Stepwise changes to an antibody Fv modelled against a DUF7668 protein

The starting design is an antibody Fv of 225 residues that sits with both variable domains against a DUF7668 domain-containing protein from Actinomycetes. All structures and binding outcomes here come from structure prediction rather than measurement. Residues are numbered sequentially along each chain, not by an antibody scheme.

Target sequence: MVEEVGPLKDEVQTAVPHVWQETLAAIVDSLIRGESRIGESIDNVEPMSEEVSNRCRDNVASYGSTLIRLPEATWSTSVAMWQGDHWACLVDLWTAEEGRSDLVLDVAVSEDSETAFRFRPYLVYVP

Starting design: VH: QVQLQESGPGLVKPSQTLSLTCSFSGFPRTSSGYSVGWIRQPSGKGLEWLAYIGFNGEKVYNPSLKSRLTISKDTSKNQVSLKITSVTAADTAVYFCARIRKLGFAYWGQGTLVTVSS VL: DIQMTQSTSSLSASVGDRVTITCRASQRIFGYLAWYQQKPGKAVKLLIYYASILQSGVPSRFSGSGSGTDYTLTISSLQQEDFATYFCQQSFDSPRTFGQGTKLEIK

This is the structural model for those sequences.
Amino acid sequence: MVEEVGPLKDEVQTAVPHVWQETLAAIVDSLIRGESRIGESIDNVEPMSEEVSNRCRDNVASYGSTLIRLPEATWSTSVAMWQGDHWACLVDLWTAEEGRSDLVLDVAVSEDSETAFRFRPYLVYVP
Amino acid sequence: QVQLQESGPGLVKPSQTLSLTCSFSGFPRTSSGYSVGWIRQPSGKGLEWLAYIGFNGEKVYNPSLKSRLTISKDTSKNQVSLKITSVTAADTAVYFCARIRKLGFAYWGQGTLVTVSS
Amino acid sequence: DIQMTQSTSSLSASVGDRVTITCRASQRIFGYLAWYQQKPGKAVKLLIYYASILQSGVPSRFSGSGSGTDYTLTISSLQQEDFATYFCQQSFDSPRTFGQGTKLEIK
């Protein structure tokens, strides 16, 4: 059984659905690897432009810590909220220096007929 | 366990500039990477957001007060500062600084009272 | 500016009561709402963010709910230490406005 149904569209925060977690983690890995366009190598992800990707890297540098790959614990605090035409998905990022950081990956998730969901990463920042 | 501490002059004369600082301790790293905001509360009144300075240096001010406010960071001193020019009795309040996390004020200082009186 | 209204300025309740505090926004805020607790002489404490997520260290008797323009904070079984003033705040748009506060008093 494929879990292809998104959270309720009721503007109530919810946990990040399990079916999104692999893709979201891959977007973070893309940032950590230093890809010129974050998300470029991932199906069903609209890659960030090079300009936005550089802004995310600048934001991490301004924050002053070293991103690490997402641990399983990030899913206990990350959220999705319906915004009228997409879910705003806020994934907590982790750093070597502090564990869970103030940084989030903000991704717009929408339903898509071909891939069930389409992911549009917006920004890495402190919200 | 995380601690923010406001400091200010206590008493300021009308028309002068009020200067406040927010110092950080108990955090795993310096304040330069934190988003920090200032909130005030006149005696017996509600909370009024004043300004914040983002982890990336972005500054946002309450529009009703914007012309009188200046927020800044001093990374060498691990401090965030707020200045309010041309103060009046209406600026008498307890002033709080707070670390912004997930769009909320997650950690607050205890507040410092500032009285504007001649 | 988004106006945040807490229609009740003061509530009286007894230990053990279920208490609900309401907050209304002048426009939709999509769950970008926080609740704070303020006691005299103490630092203000974040209770709830994103309308319903409990901040670390906050007792499970606190909960938040709501959507659109209408949001609530619920205390399921009131304790002596819960007598305080409660503020809501929206973070959907600048400036990040607060409600006027609801003072919860012992009956």

The third heavy-chain loop meets an acidic patch, where heavy-chain R99 and R101 form salt bridges with target D102. The first two heavy-chain loops gather around target Y63. Light-chain Y32 and Y50 together cover a hydrophobic surface of target V79, M81 and L90, while other light-chain residues reach target E11 and Q13. Each mutant is built from and compared with the template, the best design so far.

The first mutant combines heavy-chain R29G with light-chain F30Y. The arginine hydrogen-bonds to target Y63 and pairs with E98, while the phenylalanine rests on target E11 and Q83. The predicted loss is large, and no reliable pose emerges. Losing the arginine's contacts or loosening its loop may be responsible.

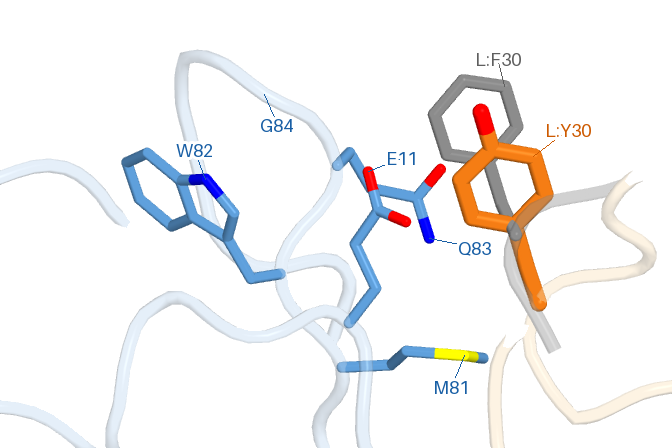
Light-chain F30Y beside target E11, M81 and Q83, with the old side chain gray, the new one orange and target residues blue. These views use one predicted model apiece and draw its polar contacts as dashes; the text counts only contacts that most of the models share.

Heavy-chain S32G and G33R change two small residues that graze target S62 and, for the glycine, Y63. This mutant underperforms badly in silico and cannot be placed with confidence. A loop so near the target may lack room for arginine.

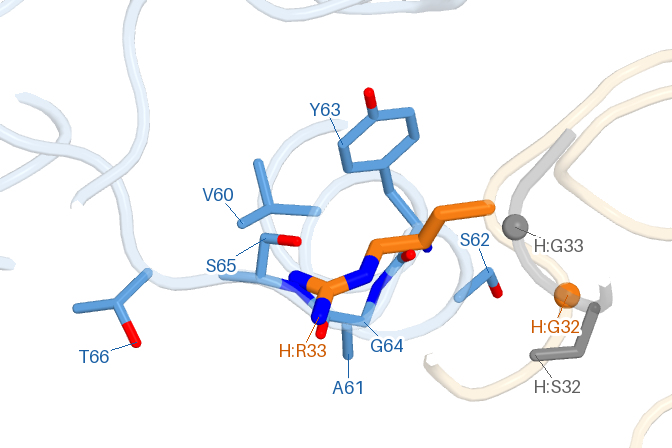
Heavy-chain S32G and G33R, laid onto the earlier pose, near target S62, Y63 and G64.

Heavy-chain R29W and G33L replace the arginine that holds target Y63 and E98 and the glycine beside target S62. The predicted effect is strongly negative, again without a dependable pose. Both mutants that enlarge heavy-chain G33 fare poorly, suggesting a need for glycine, although neither isolates that change.

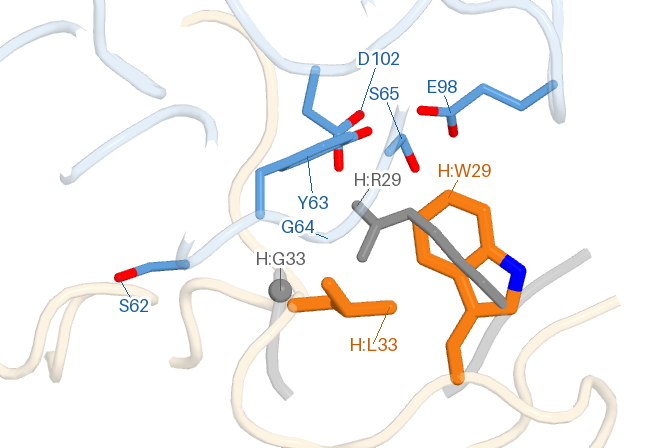
Heavy-chain R29W and G33L near target S62, Y63 and E98.

Heavy-chain K102R and L103A alter the third loop, where the lysine binds target D92 and the T77 backbone, and the leucine leans on target P127. The mutant is predicted to bind better and becomes the template. Arginine keeps the salt bridge, hydrogen-bonds to the backbone of target S101 and D102, and touches V104. Alanine makes a backbone-to-backbone hydrogen bond with target P127. Arginine's extra donors and a smaller neighbour plausibly seat the loop more closely, though their contributions cannot be separated.

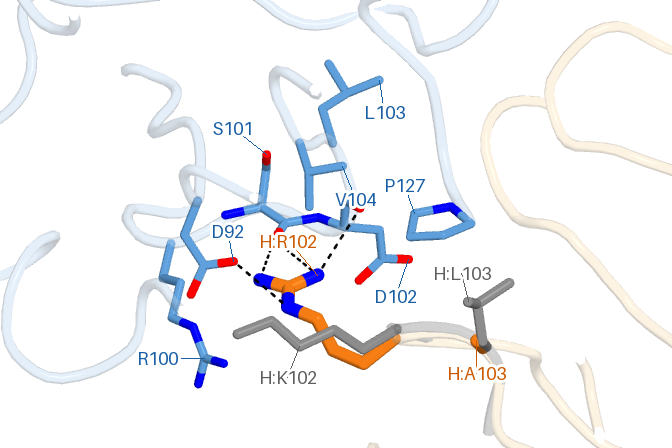
Heavy-chain K102R and L103A among target D92, S101, D102 and P127.

Heavy-chain F55L comes with light-chain I53K. The phenylalanine lies against target N59, Y63, Y125 and V126, and the isoleucine against target V79. A large predicted loss follows. Two hydrophobic contacts change at once, but with no trustworthy pose the cause remains unclear.

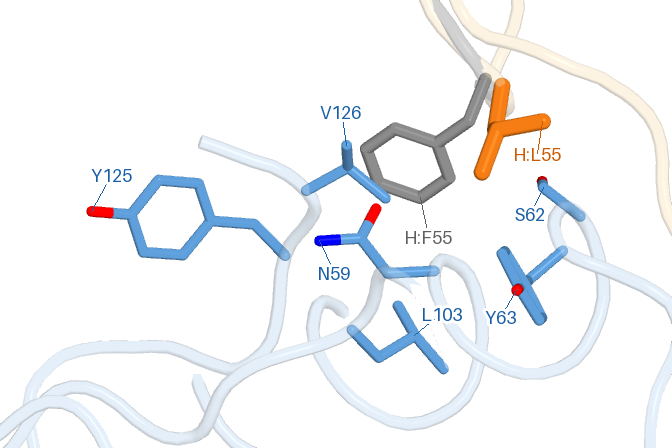
Heavy-chain F55L, laid onto the earlier pose, near target N59, Y63, Y125 and V126.

Heavy-chain F55I changes the same ring, while heavy-chain R102K removes the arginine that binds target D92 and the nearby backbone. The pair is predicted to bind far worse, and its placement is uncertain. Lysine probably cannot reproduce arginine's hydrogen bonds, and the β-branched isoleucine may also fit poorly.

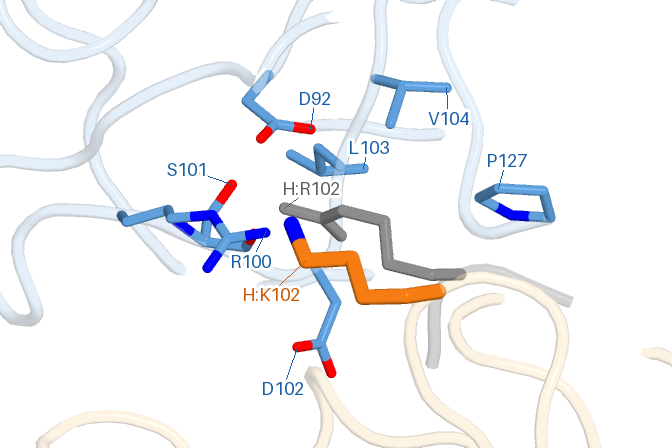
Heavy-chain R102K, laid onto the earlier pose, near target D92, S101 and D102.

Light-chain F30Y, alone this time, adds a hydroxyl to the ring lying on target E11 and Q83. The predicted effect is neutral, so the template stands. Tyrosine keeps both contacts, although some light-chain contacts with target Q13 lapse. This tolerance points to heavy-chain R29G as the likelier cause of the first mutant's loss.

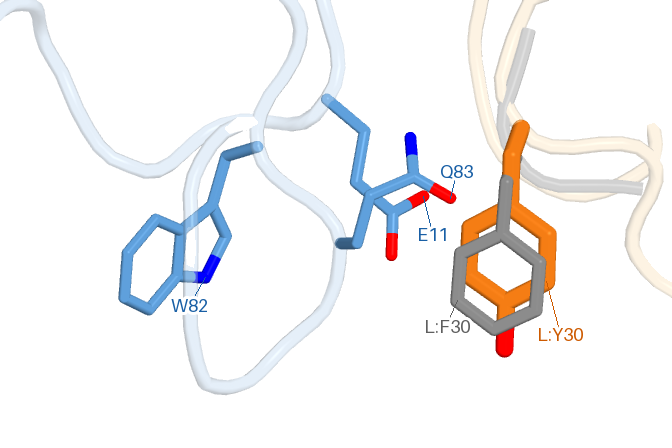
Light-chain F30Y beside target E11, W82 and Q83.

Light-chain R28N replaces the arginine that forms a salt bridge with target E11. The predicted loss is large. Asparagine still hydrogen-bonds to that glutamate, but a neutral amide apparently cannot stand in for the charge. Heavy-chain R102 also loses its contacts with target S101, D102 and V104, so the bridge may help orient the whole Fv.

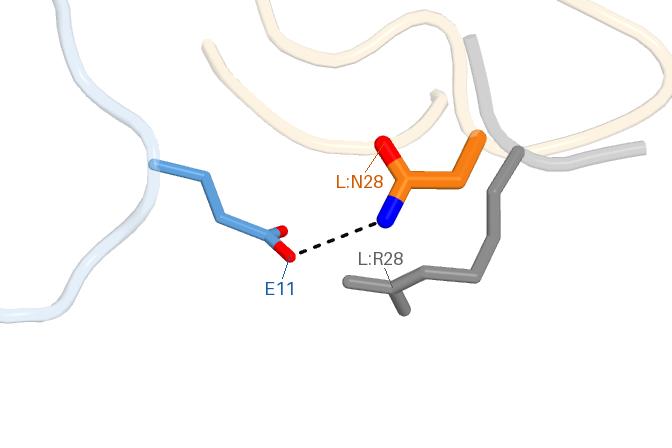
Light-chain R28N beside target E11.

Heavy-chain F55L and light-chain F30Y now appear together, changing the rings that face target Y63 and Q83 respectively. The mutant outperforms the template in silico, and both changes are kept. Leucine gives up target Y125 but retains N59, Y63 and V126. Heavy-chain S32 and G33 gain hydrogen bonds to the target S62 backbone, and heavy-chain R29 pairs with target D102. Since the tyrosine alone is neutral, leucine probably drives the gain, perhaps by letting the neighbouring loop settle. Its earlier result with light-chain I53K suggests that this depends on context.

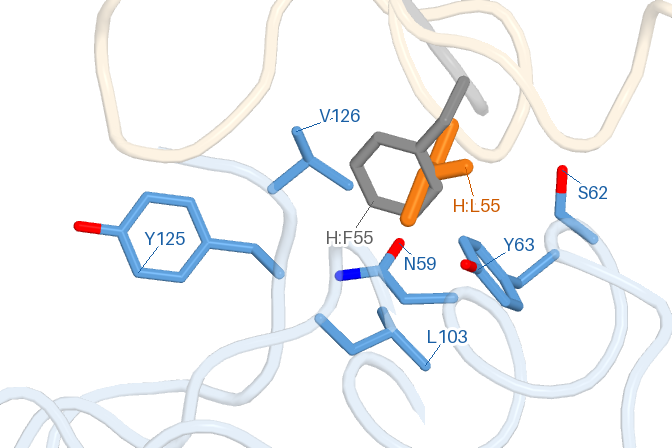
Heavy-chain F55L among target N59, S62, Y63 and V126.

Heavy-chain S32R and N56D change two residues that hydrogen-bond to target S62, with the asparagine also touching target D58. The mutant underperforms severely in silico and yields no convincing pose. Aspartate may be repelled by target D58, and arginine may crowd the site that serine fits.

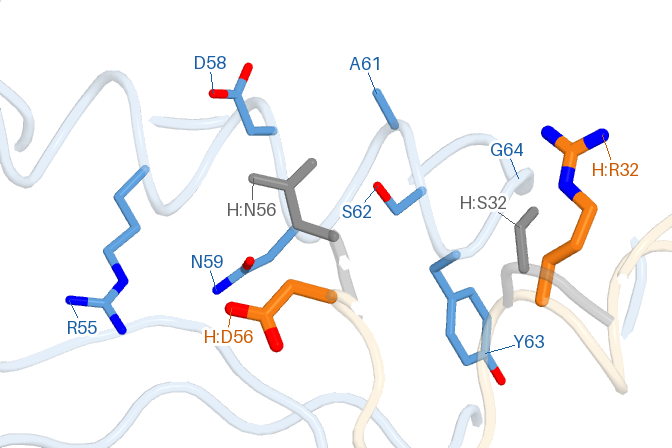
Heavy-chain S32R and N56D near target D58, N59 and S62.

Light-chain F92R replaces a ring that only brushes target Q83. The predicted effect is positive, and this mutant becomes the template. Arginine is just as peripheral, while light-chain Y30 gains a backbone hydrogen bond to target Q83 and leaves E11. These small shifts do not clearly explain the gain.

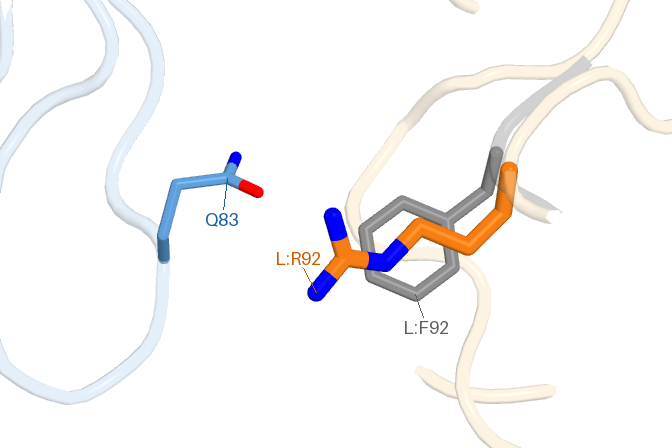
Light-chain F92R beside target Q83.

Heavy-chain R29H and S35N change an arginine that by now has no stable partner and a serine resting on target V126. Predicted binding is about the same, and neither change is kept. Histidine touches target E97 and asparagine stays on V126. The arginine appears dispensable in this template, at least when histidine replaces it.

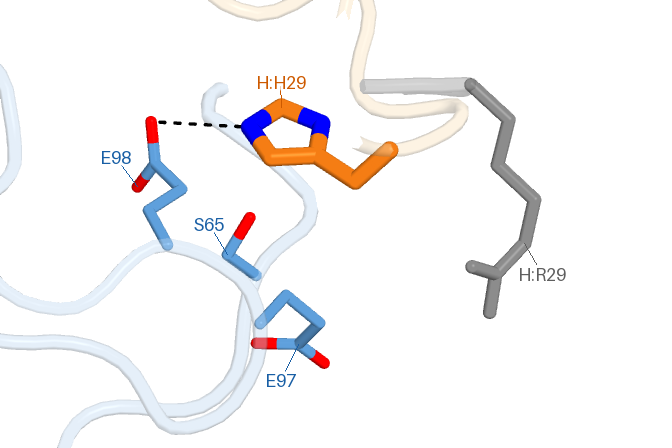
Heavy-chain R29H near target S65, E97 and E98, with the old binder laid onto the new pose.

Heavy-chain R29H is then paired with light-chain S52A, at a serine in marginal contact with target Q13. The mutant matches the template in silico and is set aside. Histidine finds no lasting partner, alanine rests on target Q13, and heavy-chain hydrogen bonds to target S62 lapse. Neither replaced side chain seems to contribute much.

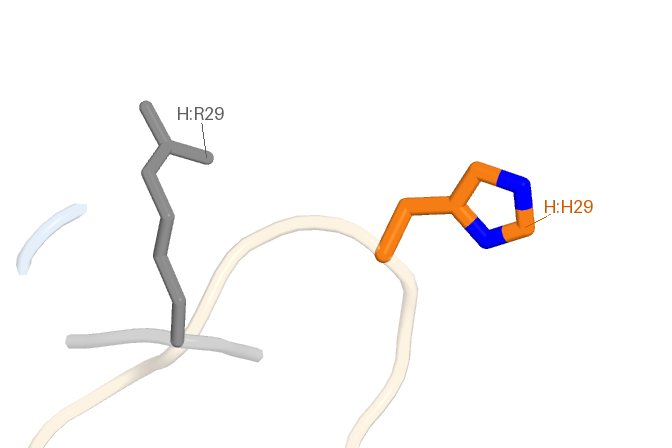
Heavy-chain R29H, with the old binder laid onto the new pose and no target residue near enough to draw.

Heavy-chain R101E accompanies light-chain Y32W. The arginine pairs with target D102 but lies near R100, and the tyrosine covers target M81. There is no clear predicted gain or loss, and the template remains. Glutamate puts a like charge beside target D102, whereas tryptophan spans target M81 and L90 and hydrogen-bonds to Q83. Better packing may offset the lost salt bridge.

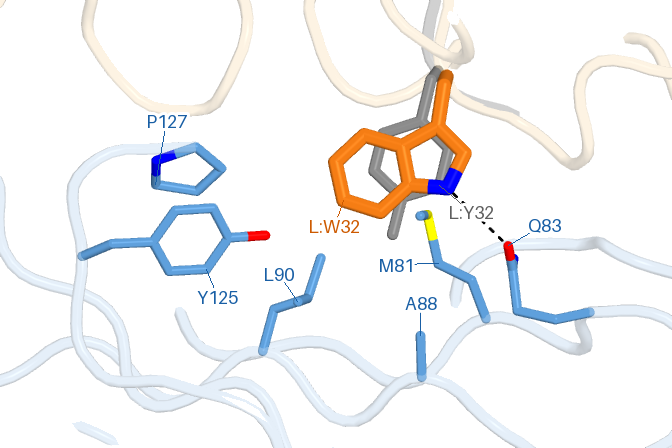
Light-chain Y32W among target M81, Q83 and L90.

Light-chain Y32W is next combined with light-chain I53K, changing the tyrosine on target M81 and the isoleucine on target Q13 and V79. The result is a predicted gain, and both changes are adopted. Tryptophan repeats its wider contacts. Lysine keeps the isoleucine's partners, adds target T77 and hydrogen-bonds to the S76 backbone, as suits a long aliphatic chain with a polar tip. Either change may contribute, and the lysine's presence in an earlier large loss again suggests that context matters.

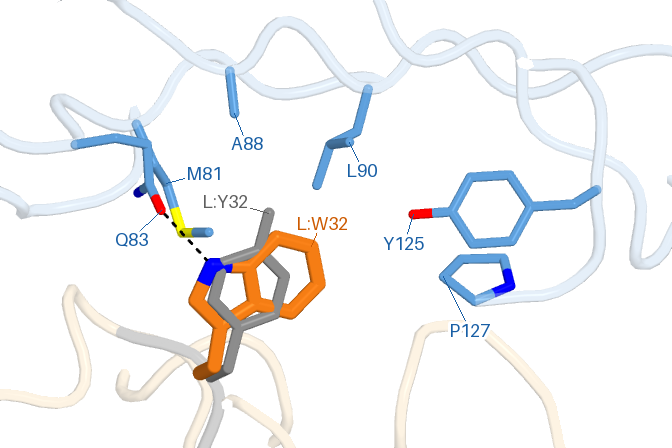
Light-chain Y32W with target M81, Q83, L90 and P127.

This last template is the best design overall, with a confidently modelled interface, and is predicted to bind far better than the start. It carries heavy-chain F55L, K102R and L103A, and light-chain F30Y, Y32W, I53K and F92R.

Final design: VH: QVQLQESGPGLVKPSQTLSLTCSFSGFPRTSSGYSVGWIRQPSGKGLEWLAYIGLNGEKVYNPSLKSRLTISKDTSKNQVSLKITSVTAADTAVYFCARIRRAGFAYWGQGTLVTVSS VL: DIQMTQSTSSLSASVGDRVTITCRASQRIYGWLAWYQQKPGKAVKLLIYYASKLQSGVPSRFSGSGSGTDYTLTISSLQQEDFATYFCQQSRDSPRTFGQGTKLEIK

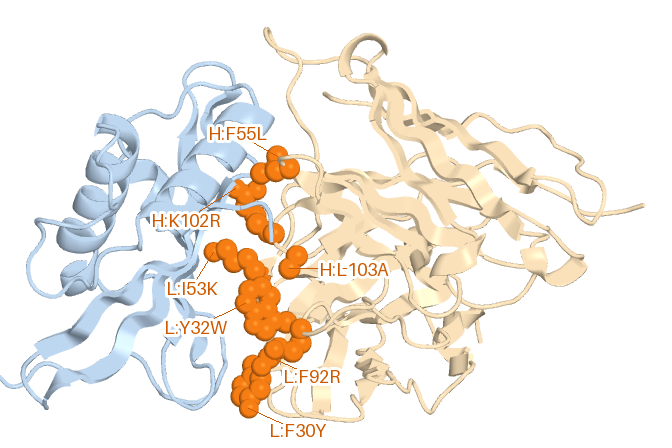
The final complex, with the target pale blue, the binder pale orange and side chains that differ from the start as orange spheres.

The predictions favor a binder that meets this target's acidic residues with arginine: light-chain R28 at target E11, heavy-chain R102 at target D92, and heavy-chain R99 and, less certainly, R101 at target D102. They favor aromatic side chains at light-chain positions 30, 32 and 50, over target V79, M81, Q83 and L90, and accommodate lysine at light-chain position 53 alongside them. Where backbone meets backbone, small residues appear to suit, as with heavy-chain G33 at target Y63 and heavy-chain A103 at target P127. Heavy-chain position 55 takes a hydrophobic side chain, with leucine favored in some combinations. The changes to avoid are removing the charge opposite target E11 and, on the weaker evidence of paired changes, adding bulk at heavy-chain positions 32 and 33, placing glycine at heavy-chain position 29, or setting an acid beside target D58.